Binding a looped surface of QueE with a helical minibinder

A surface built mostly from loops, with prolines and aromatic rings lying beside arginines, poses a mixed chemical problem: a partner must cover nonpolar patches while accommodating the charges next to them. The target here, 7-carboxy-7-deazaguanine synthase (QueE) from Hyperthermus butylicus, presents such a surface to a binder of 108 residues. All structures and outcomes come from computational prediction, and real binding may differ.

Target sequence: MSRSARRKTSALNTVLRVVEVFASIQGEGPFTGTYSVFVRLAGCNLRCPFCDTRYAWSLEAGKPLGVEELVEEIARYEPSLVVITGGEPLLQRHPLNSLVEGLESLGLRVQLETNGILPAPARDEQLWRVYHVVSPKDVPVRVPGAKLHPSWVDYARATGRAWFKFLVANEQHVREVAEYVAKLGIPRSRVYIMPLTPEKLDMKELLELHSRIASLAVKWRLNFSPRLHLLVQLP

Starting binder: GSLEELFEEFAEITWEMLEHIFKADEAAKRGDEETAKKHIEEALKLSEKLLEIARKAGSPELEKLARHLHETIKEMKEAFEKGDFLRAWELMLEIADTVYEIEKIIES

In silico complex, binder last:
Amino acid sequence: MSRSARRKTSALNTVLRVVEVFASIQGEGPFTGTYSVFVRLAGCNLRCPFCDTRYAWSLEAGKPLGVEELVEEIARYEPSLVVITGGEPLLQRHPLNSLVEGLESLGLRVQLETNGILPAPARDEQLWRVYHVVSPKDVPVRVPGAKLHPSWVDYARATGRAWFKFLVANEQHVREVAEYVAKLGIPRSRVYIMPLTPEKLDMKELLELHSRIASLAVKWRLNFSPRLHLLVQLP
Amino acid sequence: GSLEELFEEFAEITWEMLEHIFKADEAAKRGDEETAKKHIEEALKLSEKLLEIARKAGSPELEKLARHLHETIKEMKEAFEKGDFLRAWELMLEIADTVYEIEKIIES
Repeated sequence: MSRSARRKTSALNTVLRVVEVFASIQGEGPFTGTYSVFVRLAGCNLRCPFCDTRYAWSLEAGKPLGVEELVEEIARYEPSLVVITGGEPLLQRHPLNSLVEGLESLGLRVQLETNGILPAPARDEQLWRVYHVVSPKDVPVRVPGAKLHPSWVDYARATGRAWFKFLVANEQHVREVAEYVAKLGIPRSRVYIMPLTPEKLDMKELLELHSRIASLAVKWRLNFSPRLHLLVQLP
Repeated sequence: GSLEELFEEFAEITWEMLEHIFKADEAAKRGDEETAKKHIEEALKLSEKLLEIARKAGSPELEKLARHLHETIKEMKEAFEKGDFLRAWELMLEIADTVYEIEKIIES
């Protein structure tokens, strides 16, 4: 095939199924407080009971959108961070790598959110160079099929570009997380614990849970992640 | 065989029941009480069917878990009726945990 024909074939494979694109604040993890554009991709390989975004589980929930068009839409927001989330974004790995290439060519900083079931990026992937917040779902609530792929620990060690985030409700959950990360060799500096809460909880209860989990983070020498967007009532 | 078919049916109905539980939670989050009630009632019917299948399979372990599902879904229904949505959400997590235990048993 000619170089032109190969480029046309590649362009036909640069479509993502996108649920929504919106601006907000990154409310969780190491980039908490950053003005961000969120790109929610359709499809998930899990059915977590605590999922806030069940509407993204089905691939059919996403509309097909060309990667070039999506890059242009994101750029118009002038974001400080582009957060790629979903569902599970790595289910659309090939066109996702194309999106990352386009965003990086504009100097945009990218963070991926993943449940870590699919392997970490290979060195020759565009995803290798972005930041990742990995949320294993096999501890403390053990969602079936939610086994963290071991390559994520290797990736974090090799690159310093991955962090691990866990939803917890009490000290027993924190103990389970601490044991899990120790067994896997994940350093505490890369671990966040975050309040496990329904999305709609009265503000007093939300603050009390934040205070409790933050105190446990200090006690167990782990990083604390708020759910800041819930506290300030943003999407 | 016949026992394998019962376990497969049990697993399928368990996941269908859980889907209704999730749909009830979604409806409650948007204030759609009629839809939430409809899904909870369907989940209750499916939990009764799980109990029947567990008895046919002769599995005391699955029967115990099916009974637990049925009782927990009844508590979730009562929490919805009282408007205690935090309690209903906590009960949903317990239901999901029980379903996950069932899946582990069936896959073993």

The binder initially engages through helices 1 and 4. On helix 1, F22 lies among target residues R47, P49, R54 and W57, while D25 and E26 form salt bridges with R54. On helix 4, W89 covers the target's L196, T197 and P198, and Y100 reaches its P49, V143 and P144. Each trial alters the current lead, the best design so far.

The first trial makes the change E26W on helix 1, and the prediction is worse than for the starting design. Glutamate pairs with the target's R54, whereas tryptophan brings bulk and no charge. The variant cannot be placed reliably on the target, so the lost ion pair is only a plausible cause. E26 stays.

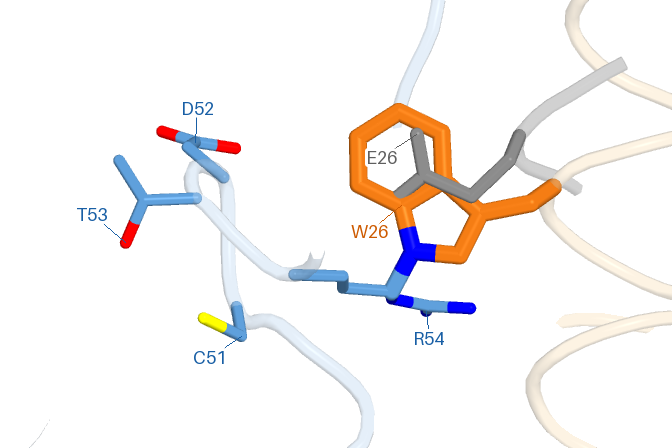
E26W, with the old side chain in gray, the new one in orange, and target residues C51, D52, T53 and R54 in blue. In every panel, a dashed line is a polar contact in that particular model; the description keeps to bonds found in a majority of the models.

After A96S on helix 4, predicted binding improves greatly. Serine keeps alanine's contact with the target's P49 and adds a hydrogen bond to the backbone of its R142. A small polar group seems well suited to the space between these loops. Other contacts shift too: the binder's F22 and M92 reach the target's C48 and P49 respectively, while Y100 gives up P49 and a hydrogen bond to R47. This variant becomes the current lead.

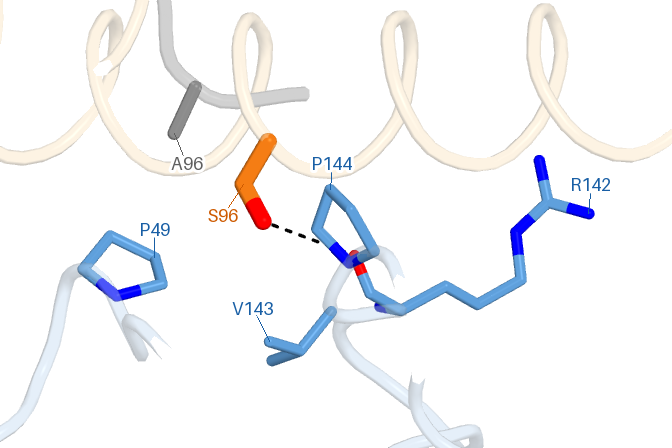
A96S beside target residues P49, R142, V143 and P144.

In the variant combining S96Y and Y100D, association with the target is expected to be far weaker than in the current lead. A large ring replaces the hydrogen-bonding serine, and a short carboxylate replaces the tyrosine lying against the target's D138, R142, V143 and P144. Crowding and lost coverage are both possible, but no dependable arrangement emerges to tell them apart. Neither change is kept.

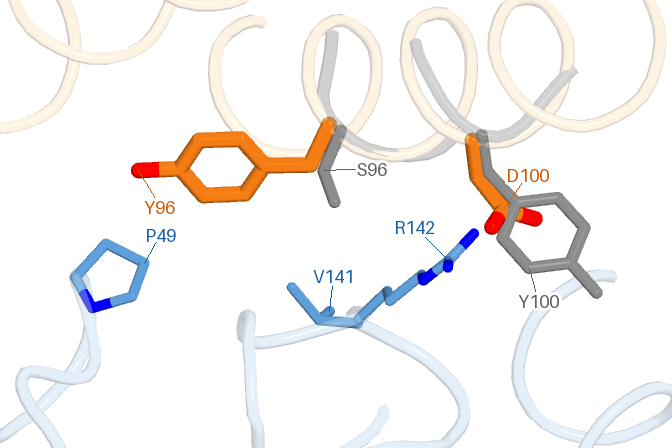
S96Y and Y100D near target residues P49, V141 and R142, with the old binder laid onto the new pose.

The next trial pairs L18Y on helix 1 with L93I on helix 4 and is predicted to be better than the current lead. Where L18 only grazes the target's P144, tyrosine rests against it and hydrogen bonds to the backbone of R47, linking two target loops. Isoleucine retains the target's P49 and V141 but loses F50. The tyrosine's reach is an attractive explanation, although this trial cannot separate the changes. Both are carried forward.

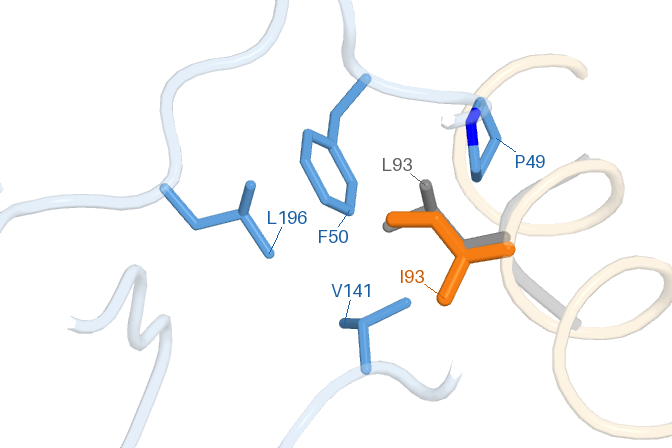
L93I among target residues P49, F50, V141 and L196.

Following E90Y on helix 4, modelled binding remains comparable. The glutamate has no lasting contact with the target, and the tyrosine merely brushes its P198. The ring probably buries too little surface here to matter, and the current lead stands.

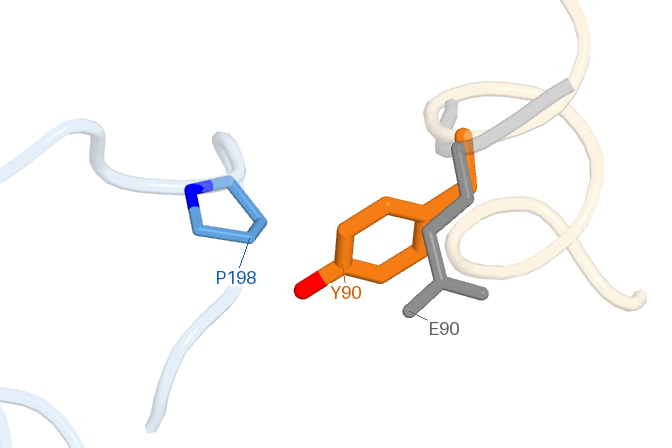
E90Y near the target's P198.

With K104W and E107D, the binder is expected to hold the target about as firmly as the current lead does. Both positions lie near the end of helix 4, and neither engages the target consistently before or after. Nearby contacts rearrange without evident benefit, and the pair is set aside.

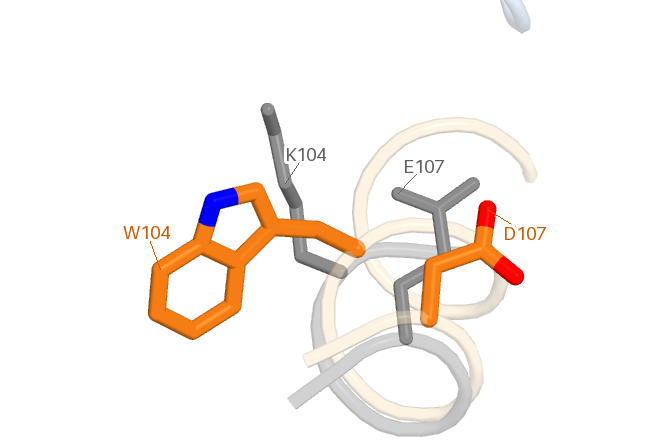
K104W and E107D, with no target residue close enough to be drawn.

Against the current lead, the combination of W15Q, F22Y and E26Q on helix 1 is predicted to be far worse. In the lead, W15 leans on the target's R47, F22 nestles among R47, C48, P49, R54 and W57, and E26 pairs with R54. The changes remove a ring, add a hydroxyl in close quarters and neutralize a charge. Any of these could be costly, and the variant's position on the target is too uncertain to say which. All are discarded.

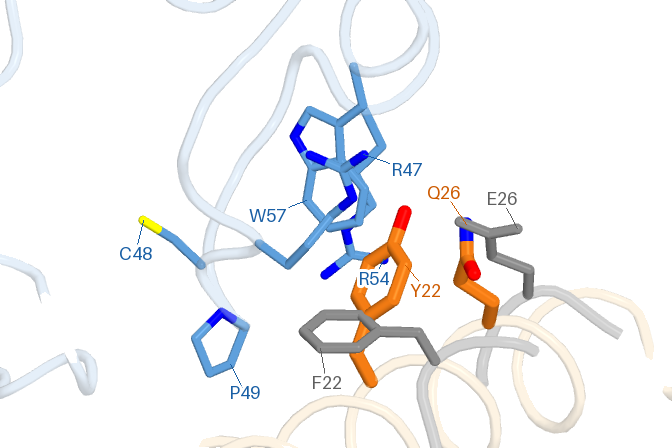
F22Y and E26Q with target residues R47, C48, P49, R54 and W57.

Computed binding after E90Q and E94L stays much the same. Neither the two glutamates on helix 4 nor their neutral replacements make stable contact with the target, which suggests that these particular charges contribute little to recognition. The current lead is retained.

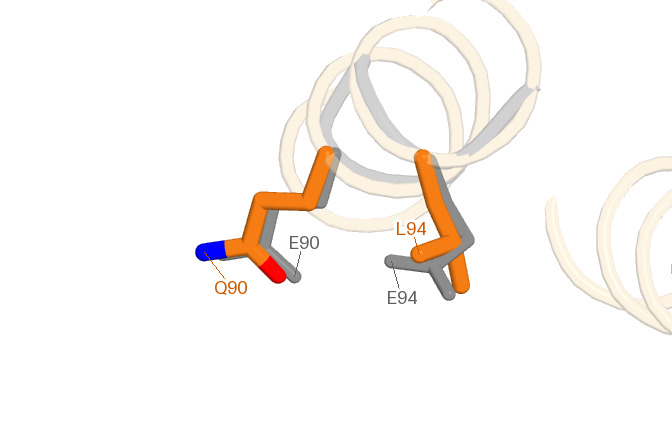
E90Q and E94L, with no target residue near enough to appear.

In the I93L variant, the predicted interaction is about as strong as in the current lead. The restored leucine touches the target's P49 and V141 just as isoleucine does. Because this reversal leaves Y18 in place, it points to L18Y as the source of the earlier paired gain. The lead keeps I93.

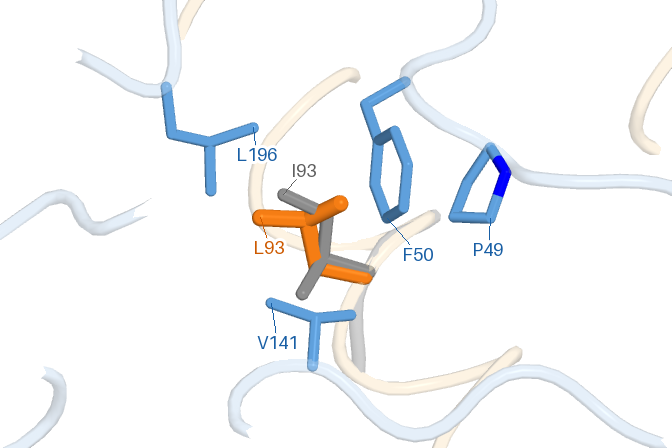
I93L among target residues P49, F50, V141 and L196.

Taken together, H20L, H39L, K104E and E107D give a slightly better prediction than the current lead. Position 20 is on helix 1, position 39 on helix 2 and the others on helix 4, and none holds a steady target contact in either form. The contacts do not explain the gain. A more negative binder might suit this arginine-bearing site, or the leucines might stabilize the helices. All four changes pass into the current lead.

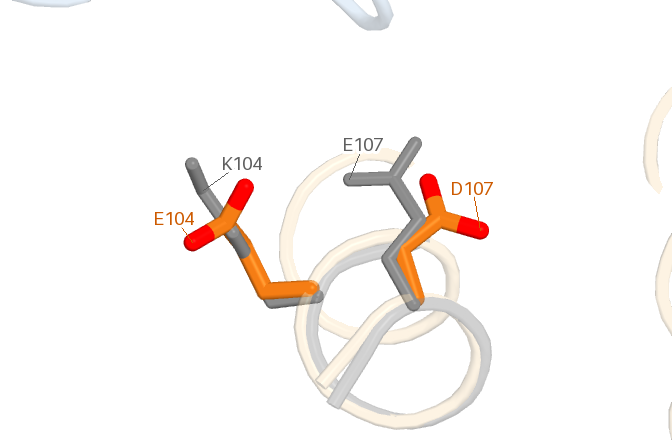
K104E and E107D, with no target residue within drawing range.

After E94L and D97E on helix 4, predicted binding is essentially unchanged. Position 94 stays out of contact. D97 forms a salt bridge with the target's R142, whereas the longer glutamate hydrogen bonds to that residue's backbone and also reaches V141. The binder's E19 gains a salt bridge to the target's R47, but W89, Y100 and E101 lose some packing. These exchanges appear to cancel, and the changes are not adopted.

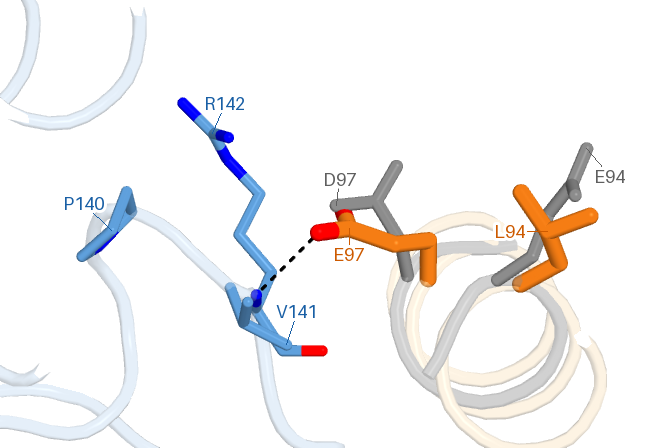
D97E and E94L, shown with target residues P140, V141 and R142.

The variant carrying D25S and D97E is expected to bind more weakly than the current lead. On helix 1, serine loses aspartate's salt bridge to the target's R54 and scarcely reaches that residue, while E97 preserves the pairing with the target's R142. Since D97E is tolerated in the preceding trial, D25S is the likelier cause, though it is not tested alone. The lead is unchanged.

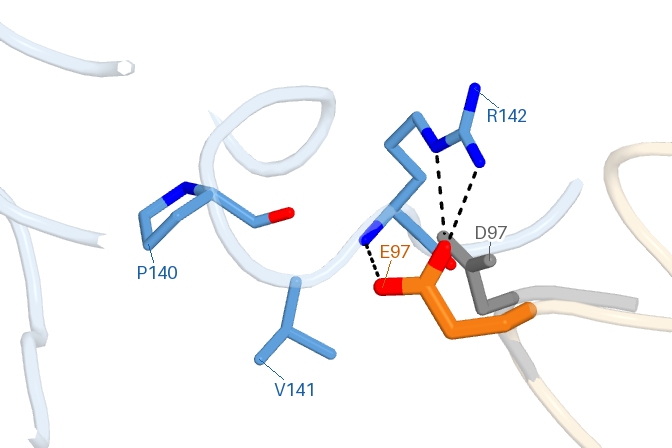
D97E beside target residues P140, V141 and R142.

Compared with the current lead, a variant with W15Q, Y100E and E101W is computed to be far worse. Q15 loses tryptophan's contact with the target's R47. On helix 4, E100 gains a salt bridge to the target's R142 and a hydrogen bond to the backbone of G145, but no longer covers D138 or V143. W101 still touches R142 without glutamate's ion pair, and the binder's D97 also loses its bridge to that arginine. The new polar contacts apparently cannot repay these losses, although no single change can be blamed. None is kept.

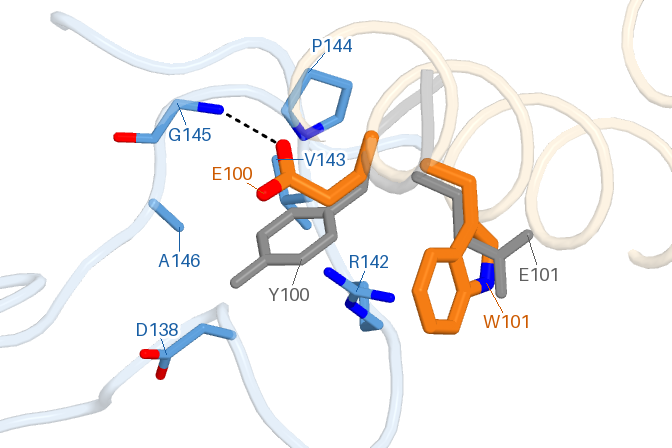
Y100E and E101W against target residues D138 and R142 through A146.

With M92L and D97E on helix 4, modelled binding remains comparable. Methionine only skims the target's P49 and R54, while leucine settles against P49. E97 keeps the salt bridge to the target's R142, adding a hydrogen bond to its backbone and contact with V141. The binder's Y100 and E101 again lose some packing, perhaps offsetting these additions, and the current lead stands.

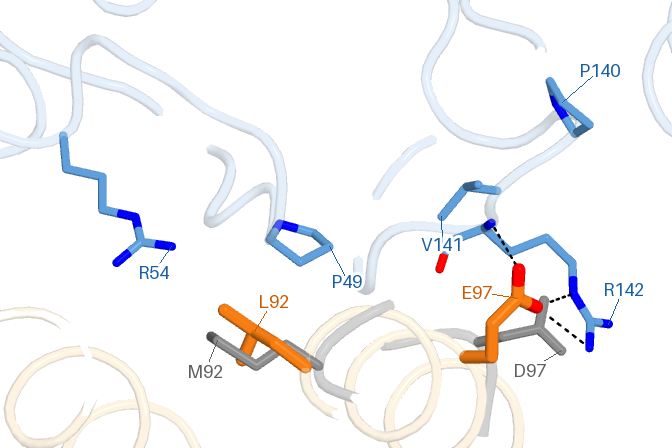
D97E and M92L with target residues P49, R54, P140, V141 and R142.

The best design overall carries L18Y, H20L, H39L, L93I, A96S, K104E and E107D. It is predicted to bind far better than the starting design, and its interface is modelled with confidence.

Final binder: GSLEELFEEFAEITWEMYELIFKADEAAKRGDEETAKKLIEEALKLSEKLLEIARKAGSPELEKLARHLHETIKEMKEAFEKGDFLRAWELMIEISDTVYEIEEIIDS

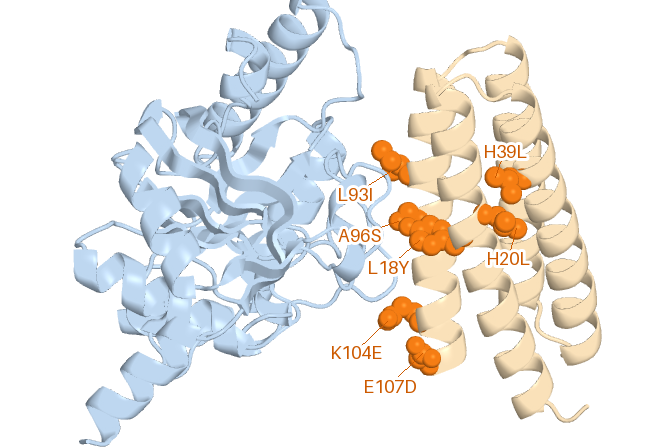
The whole final complex, with the target in pale blue, the binder in pale orange and side chains that differ from the start as orange spheres.

For this target, the predictions favor side chains that rest against a loop proline while hydrogen bonding to nearby backbone. The clearest case is a small serine at binder position 96, between the target's P49 and R142, followed by tyrosine at 18, between its P144 and R47. Around them, the binder's aromatic W15, F22, W89 and Y100 supply packing, and either leucine or isoleucine serves at 93. Acidic side chains meet the target's arginines: D25 and E26 face R54, while E101 and either aspartate or glutamate at 97 face R142.

The predictions disfavor variants that remove an acid facing R54. They also argue for caution over bulk at 96, a hydroxyl on the ring at 22, loss of the acid at 101 and loss of the rings at 15 or 100, though this evidence comes only from combined changes. Larger or more nonpolar side chains at the peripheral positions 90, 94 and 104 bring no expected gain.